The target was a PIN domain-containing protein from Leptospiraceae, or possibly one domain of it. Its binding site combined an exposed strand, hydrophobic side chains from neighbouring helices and a rim of charged residues.

Target sequence: MIYYIETSIILSIILGDHFNDKAVKIWNAPSEKVSSILTLIEATIVLRRFFKNNKKNLPTQWLSKHEKLLKELLSECSLMKIDESIQSIIELKKDIADCRSLDGIHIATAIFLKDVMHSSNFAFHSFDTRVNEVAAKFGLRPNIA

Starting binder, a 78-residue minibinder: MRRWRYQTFAFFFKQLMRKYRRRYPNLYRLYLRLVREGRLSREERREVRELLREIAEDAGEEIRRPVEYMLRDRDFWE

Co-folded model of the target and the binder:
């Protein structure tokens, strides 16, 4: 079972938001976890912006600890690169334009993986409603056991 | 990590070996070196490339499709 992990799942685990219990359940399910290098980029920027905006209320080591946790979690994932295979899918699948550019990269990467590994069971996990609405058009759905 | 651009190739290599290691024992041996050592030598990468090309010529689409994407991966072969 292959799980594509969209950035919102990782951030829920790291920051402990209201989806945290669900994110941990998804993460602990037996799966081959994949994502995009975009996930590392997005999560890094979010953590650094959060620290910058809340510095006076956060421990000095907050950022280094959270970046370390991010890297530890993503070490359990295979992070797909963004190359011409992803661009080709975006050009072919015009409905990807129904979401924002960064969301489109996640969806195109998941389409690429599902297409190449068509004999494998595949789930797409995100807490972003807009991402899930567009992903569903391509048969990309969560799998909650 | 510092070789994150290899992860696409490594993912397809892993999936191929999980299902077909008994059919391709020489390729599996090189996969185990990659896992153990984190990299392959230039000569070992050439051997992997030759083995993948042979597979792409003979295999059905289930095997050929990921193998063809692996063969086009510029980052691994440099």
């Amino acid at each position: 079972m292959i799980y594509y992990i969209e950035t919102s799942i990782i951030l829920s685990i790291i920051l402990g938001d209201h989806f945290n219990d669900k994110a941990v359940k998804i993460w602990n399910a037996p799966s081959e976890k994949v994502s995009s290098i975009l996930t590392l980029i997005e999560a890094t920027i979010v953590l650094r912006r959060f620290f910058k905006n809340n510095k006076k209320n956060l421990p000095t080591q907050w950022l280094s600890k959270h970046e370390k946790l991010l890297k530890e979690l993503l070490s359990e994932c295979s992070l797909m690169k963004i190359d011409e295979s992803i661009q080709s899918i975006i050009e072919l699948k015009k409905d990807i334009a129904d979401c924002r550019s960064l969301d489109g990269i996640h969806i195109a990467t998941a389409i690429f993986l599902k297409d190449v590994m068509h004999s494998s069971n595949f789930a797409f996990h995100s807490f972003d409603t807009r991402v899930n609405e567009v992903a569903a058009k391509f048969g990309l759905r969560p799998n909650i056991a | 990590m510092r070789r994150w651009r290899y992860q696409t190739f490594a993912f397809f290599f892993k999936q191929l070996m999980r299902k077909y290691r008994r059919r391709y024992p020489n390729l599996y041996r090189l996969y185990l070196r990659l896992v153990r050592e984190g990299r392959l030598s230039r000569e070992e990468r050439r051997e992997v490339r030759e083995l993948l090309r042979e597979i792409a010529e003979d295999a059905g689409e289930e095997i050929r499709r990921p193998v063809e994407y692996m063969l086009r991966d510029r980052d691994f072969w440099e």

The binder's first helix lay along the site. Its Q7 and T8 hydrogen-bonded to the backbone of target L79 and K81, while F11 and F12 covered a hydrophobic patch that included target V34, M80, F112 and L113. The fourth helix met target V116, and the loop after it formed salt bridges with target K81 and E84.

Every structure and every verdict on binding came from computational prediction of the interface, not from measurement. A script chose the edits, and each candidate was compared with the parent sequence, the best design up to that point.

The first candidate, Q15->H + R74->I, was much less likely to bind, by the model. Binder Q15 had rested against target M117, and R74 had formed a salt bridge with target E84, which isoleucine cannot do. The model could not place the candidate reliably, so neither edit could be singled out. The starting design remained the parent sequence.

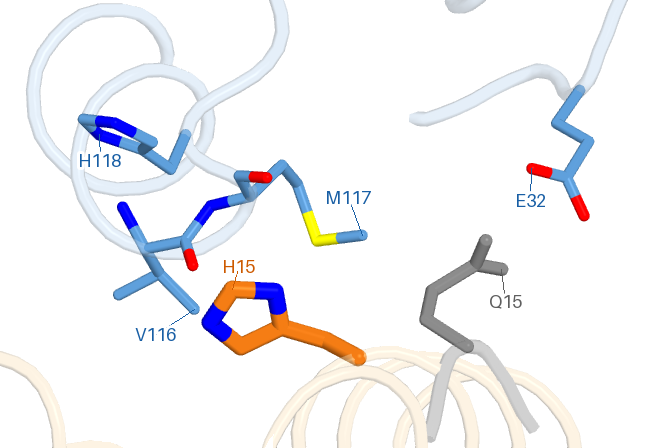
Q15->H near target E32, V116, M117 and H118, with the old side chain in gray, the new one in orange and target residues in blue. These views use one predicted model apiece and draw its polar contacts as dashes; the text goes by what most predictions agree on, which may be fewer bonds.

R2->L + F12->L was predicted to boost binding, and both edits were carried forward. Binder position 2 made no lasting contact before or after. In the first helix, F12 had touched target F112, L113, V116 and M117, whereas L12 reached only V116, and binder E62 now met target H118. The smaller side chain may have let the helices settle differently, but the contacts did not clearly explain the gain.

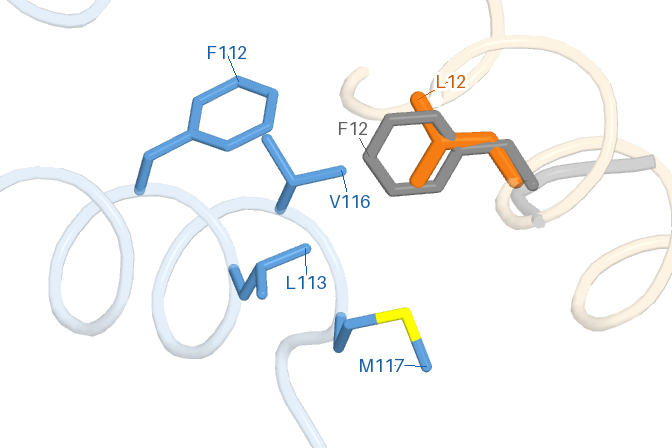
F12->L with target F112, L113, V116 and M117.

W4->Y made the design more likely to bind, by the model, and joined the parent sequence. Near the start of the first helix, tryptophan had touched only target I37. Tyrosine kept that contact and also reached L40 and L79, although binder Q7 stopped packing against L79. The gain belonged to this lone edit, and the smaller ring probably fitted better among those aliphatic side chains.

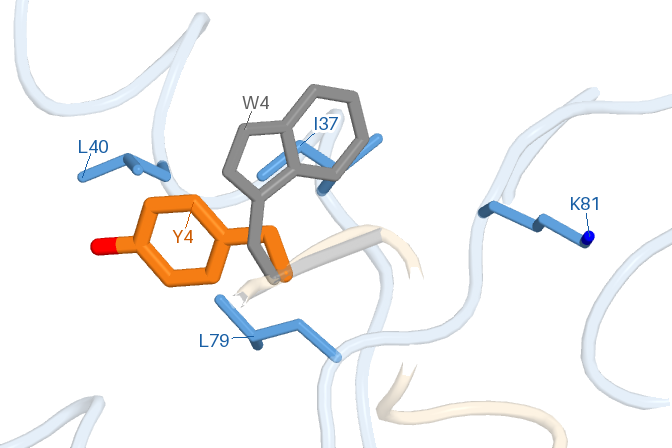
W4->Y with target I37, L40, L79 and K81.

Predicted binding fell sharply with Y4->E + R18->F + P66->S, and the candidate was dropped. Binder E4 left the hydrophobic cluster and only grazed target S75. F18 exchanged a salt bridge with target E32 for contact with H118, while S66 still touched V116. The binder shifted: Q7 moved to target S75 and S78, and the hydrogen bonds to the L79 and K81 backbone disappeared. A charge in place of the ring was a plausible cause, though the lost salt bridge could also have mattered.

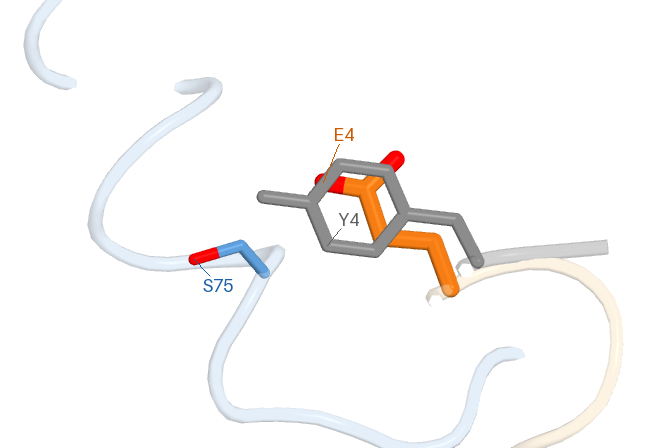
Y4->E with target S75, the old binder laid onto the new pose.

R5->E + R21->G left predicted binding essentially unchanged, and the parent sequence stood. Binder position 5 only brushed target K81 with either charge, and position 21 had no persistent contact. An acid near a lysine might have looked useful, but no salt bridge formed.

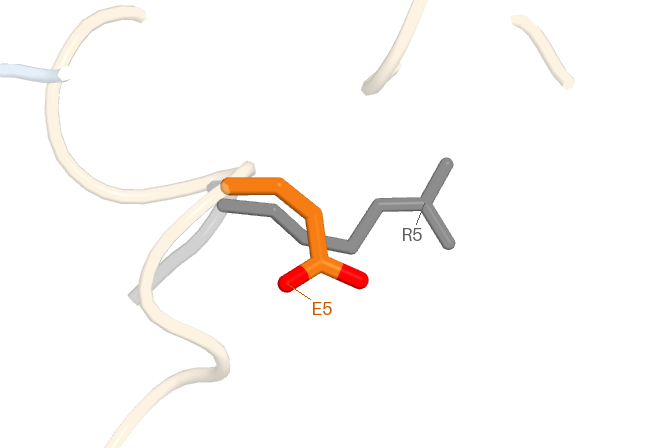
R5->E, with no target residue close enough to be drawn.

With R5->A + K19->V + R65->K, the design was more likely to bind, by the model, and all three edits were kept. Binder A5 remained marginal to target K81, and V19 lost the faint contact that lysine had made with target S119. In the fourth helix, K65 still lay against target V116 but gave up arginine's hydrogen bond to the D115 backbone. These contacts did not account for the improvement. Alanine's preference for helices may have contributed, but no edit was tested alone.

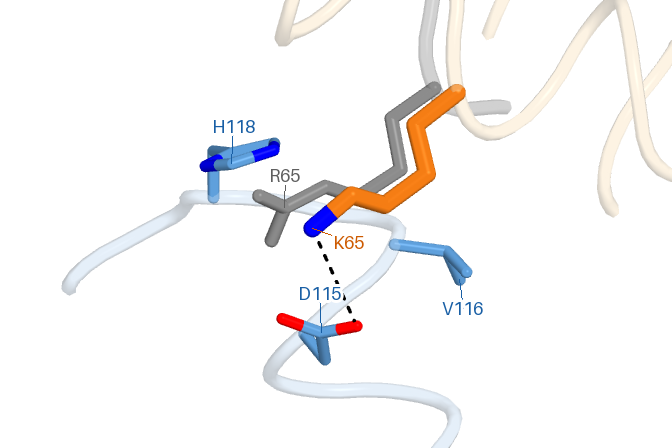
R65->K with target D115, V116 and H118.

T8->Y + D75->Q was predicted to diminish binding greatly and was discarded. In the parent sequence, binder T8 sat against target M80, K81 and F112 and hydrogen-bonded to the K81 backbone, while D75 paired with that lysine's charge. No dependable bound structure emerged. Tyrosine may have been too bulky for threonine's place, and neutral glutamine could not have kept the salt bridge.

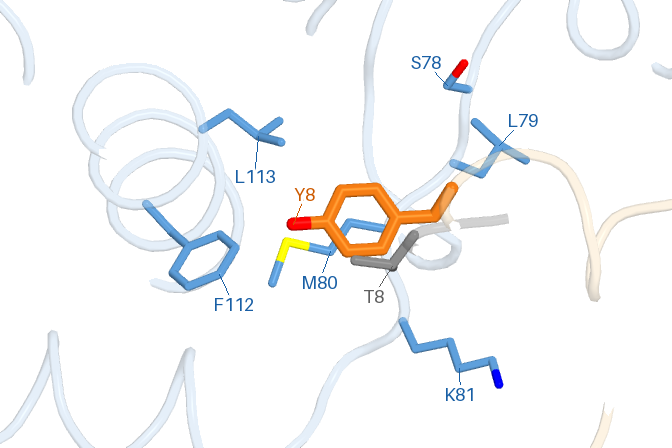
T8->Y with target S78, L79, M80, K81, F112 and L113.

The candidate Q7->A + Q15->M + K65->R was less likely to bind, by the model, and was not kept. Binder A7 lost the hydrogen bond to the backbone of target L79. M15 packed against target E32 and M117 but lacked the hydrogen bond that Q15 by then made to E32. R65 gained a salt bridge and a backbone hydrogen bond with target D115. Elsewhere, contacts were rearranged, with binder Y4 leaving target L79 and F11 leaving M117. The polar bonds lost from the first helix may have outweighed those gained on the fourth.

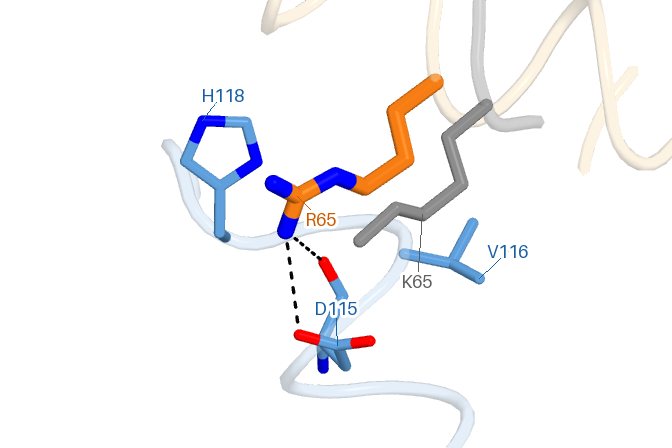
K65->R with target D115, V116 and H118.

For Q7->A + D73->F, the model predicted a steep drop in binding, so the parent sequence was retained. Alanine again removed the side chain that bonded to the backbone of target L79, and phenylalanine removed the acid that paired the binder's loop with target K81. The candidate had no trustworthy placement, and either loss could have contributed.

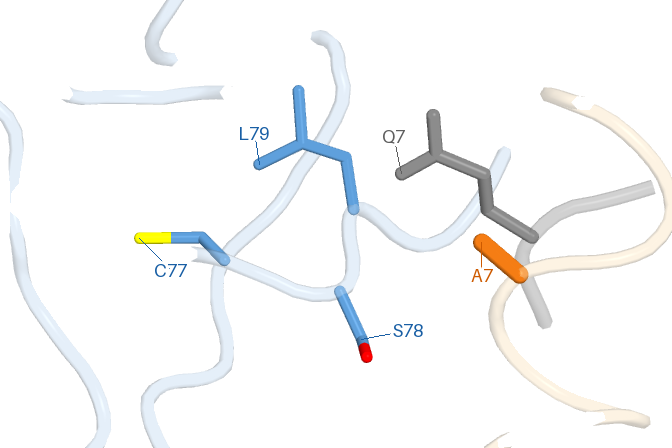
Q7->A with target C77, S78 and L79.

F11->M + D75->T made binding far less likely, by the model, and neither edit was carried on. Binder F11 had occupied the centre of the site, touching target E32, V34, S78, M80, L113 and M117. Methionine kept much of this but lost E32 and M80, and T75 no longer engaged target K81. Binder T8 also left target F112, and K65 left V116. A flexible chain probably filled the centre less well than a flat ring, though the missing salt bridge clouded that inference.

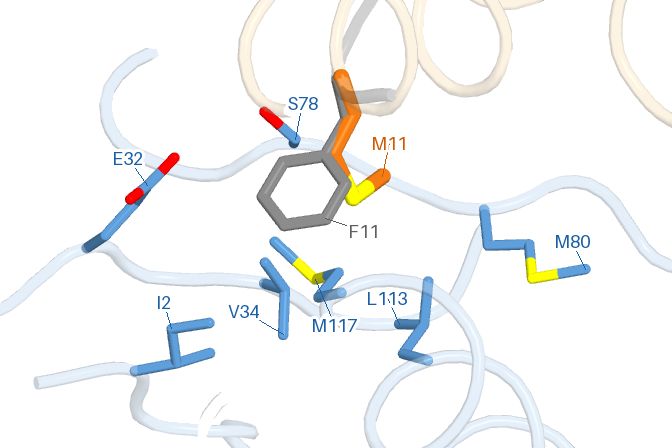
F11->M with target I2, E32, V34, S78, M80, L113 and M117.

D73->N alone was predicted to diminish binding severely and was rejected. Asparagine is nearly the same size as aspartate but has no charge to pair with target K81. The model no longer found a convincing complex, which suggested that this loop position needed its negative charge. That reading also fitted the earlier candidate containing F73.

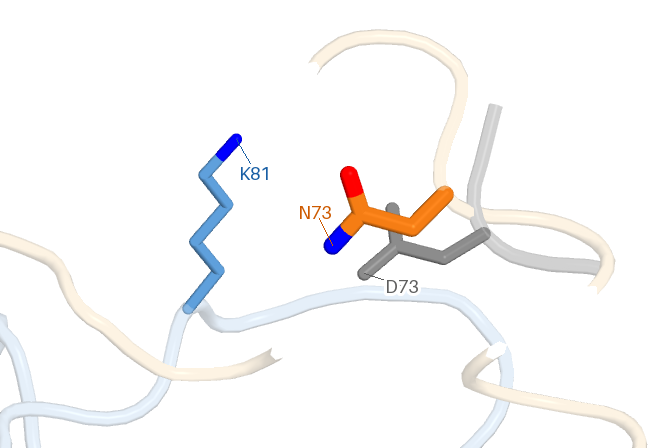
D73->N with target K81.

E61->K + Y69->L was much less likely to bind, by the model, and the parent sequence stayed. Both positions lay in the binder's fourth helix. E61 had no regular partner, but Y69 packed against target F112 and hydrogen-bonded to D83. Leucine offered neither an aromatic ring nor a hydroxyl, making it the likelier cause. With no reliable structure for the candidate, however, the charge reversal could not be excluded.

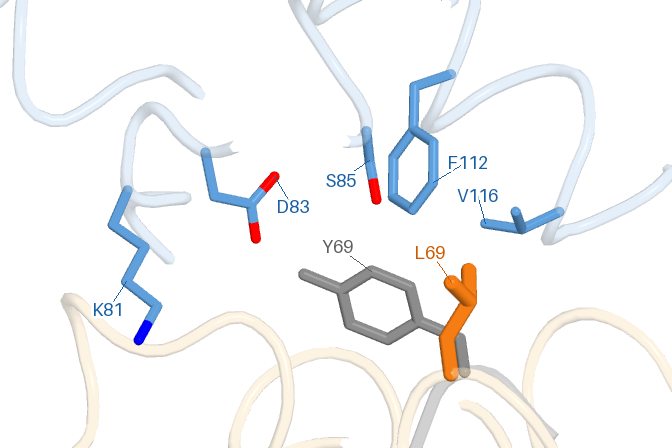
Y69->L with target K81, D83, S85, F112 and V116.

A large fall in predicted binding followed T8->L + R18->K + Y69->I, which was set aside. Binder L8 still touched target M80 and F112 but could not hydrogen-bond to the K81 backbone. I69 met target V116 in place of D83 and F112, while K18 preserved the salt bridge with E32. Binder F11 moved toward target I2 and away from M80 and L113, and K65 left V116. The two lost hydroxyls may have helped hold the binder in register.

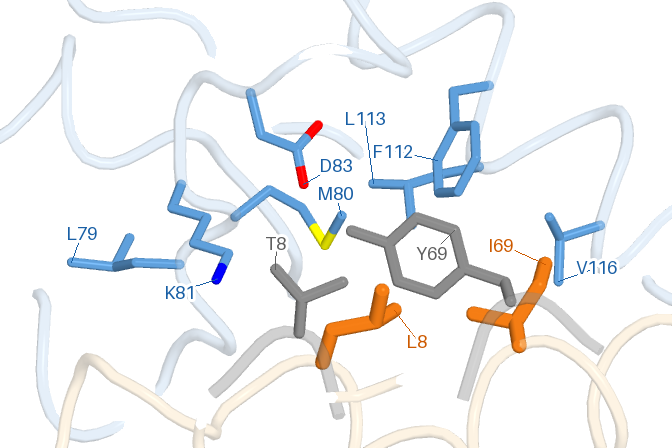
T8->L + Y69->I with target L79, M80, K81, D83, F112, L113 and V116.

T8->I + F11->Y was also predicted to diminish binding greatly and was not adopted. Isoleucine kept threonine's branched shape but lacked its hydroxyl for the backbone of target K81. Tyrosine added a hydroxyl to the ring that had lain among target V34, M80 and L113. The model gave no credible arrangement, so both a lost hydrogen bond and a poorly accommodated polar group remained possible explanations.

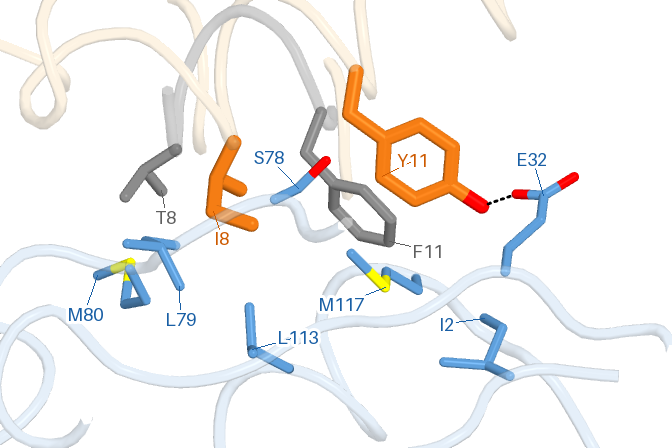
T8->I + F11->Y with target I2, E32, S78, L79, M80, L113 and M117.

Q15->H + L51->Y was predicted to boost binding, and the pair entered the parent sequence. Binder H15 kept glutamine's hydrogen bond to target E32 and its contact with M117, and added packing against E32. Position 51, in the third helix, stayed clear of the target. Binder K65 moved from target V116 to D115, and T8 stopped packing against K81. Histidine plausibly suited this partly polar, partly hydrophobic spot, though its effect was not isolated. Its presence here pointed to R74->I as the problem in the first candidate, with the caveat that the parent sequence had since changed.

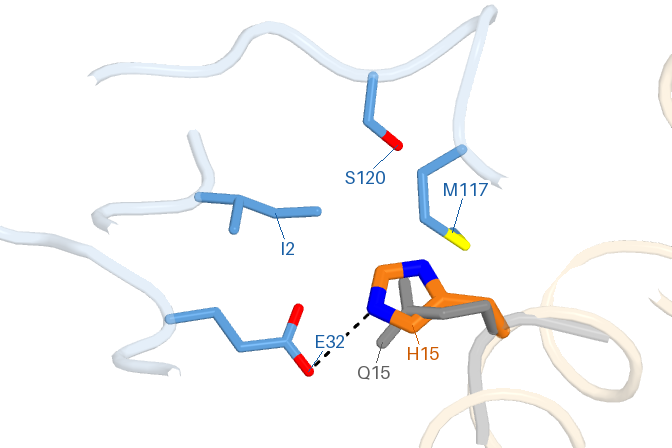
Q15->H with target I2, E32, M117 and S120.

The model found R22->E + L27->A about as likely to bind as the parent sequence, which was retained. Neither binder position, in the first and second helices respectively, made sustained contact with the target before or after, consistent with the lack of effect.

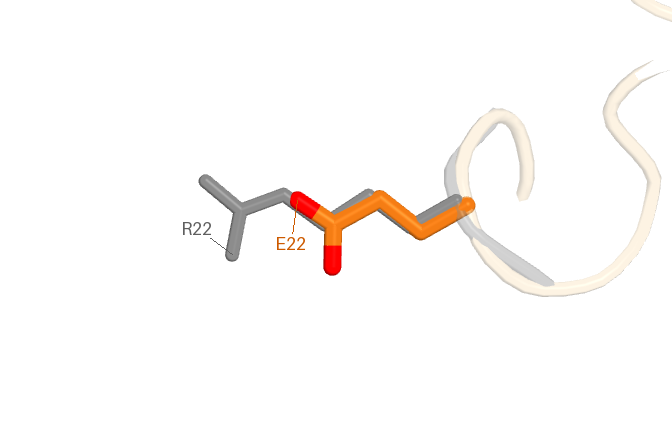
R22->E, with no target residue near enough to be drawn.

E54->R + P66->A was predicted to diminish binding and was left out. Binder position 54 stayed away from the target, and position 66 only skimmed target V116 as either residue. Binder K65 lost its packing against target D115, while Y69 gained contact with S85. The fourth helix may have adjusted, but the contacts offered no clear explanation.

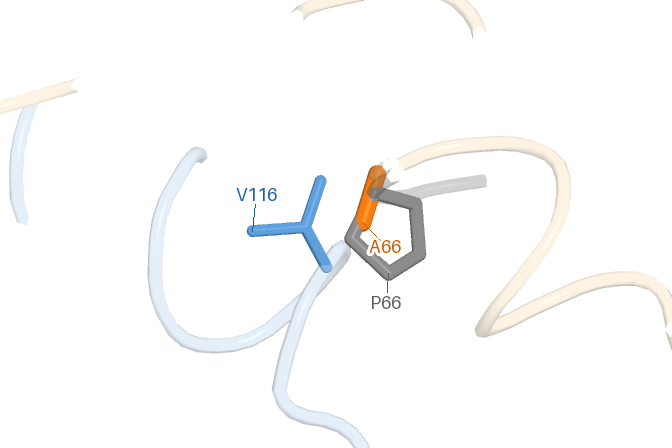
P66->A with target V116.

The best design overall carried R2->L + W4->Y + R5->A + F12->L + Q15->H + K19->V + L51->Y + R65->K. By the model, it was far more likely to bind than the starting design, and its interface was predicted with confidence.

Final sequence: MLRYAYQTFAFLFKHLMRVYRRRYPNLYRLYLRLVREGRLSREERREVREYLREIAEDAGEEIRKPVEYMLRDRDFWE

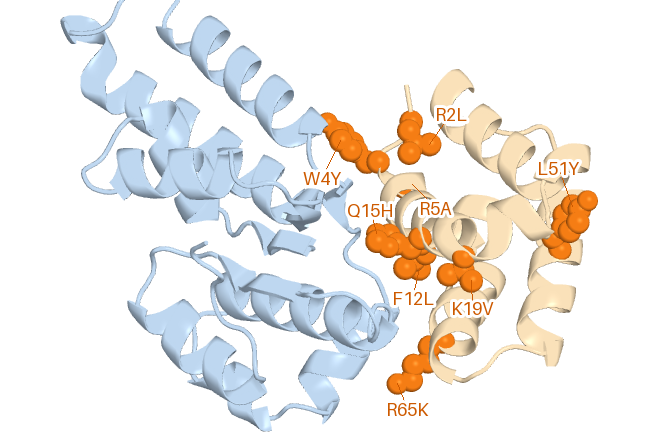
The whole final complex, with the target in pale blue, the binder in pale orange and side chains that differ from the start as orange spheres.

The predictions favored a first helix with tyrosine at binder position 4 against target I37, L40 and L79, and phenylalanine at 11 over V34, M80, L113 and M117. Between them, they favored polar side chains able to bond to the target's backbone, with Q7 reaching L79 and the small T8 reaching K81. Leucine sufficed at position 12. Target E32 was met by a hydrogen-bonding histidine at 15 and by the positive K14 and R18.

On the other side of the interface, the favored design placed binder Y69 against target F112 and D83, K65 against D115 and E62 against H118. Its loop matched the target's charges, with D73 and D75 facing K81 and R74 facing E84.

The clearest single-edit evidence supported tyrosine over tryptophan at 4 and aspartate over asparagine at 73. Less certainly, because those edits came in groups, the predictions argued against an acid at 4, alanine at 7, larger hydrophobic residues at 8, methionine or tyrosine at 11, aliphatic residues at 69 and removal of the charges at 74 and 75.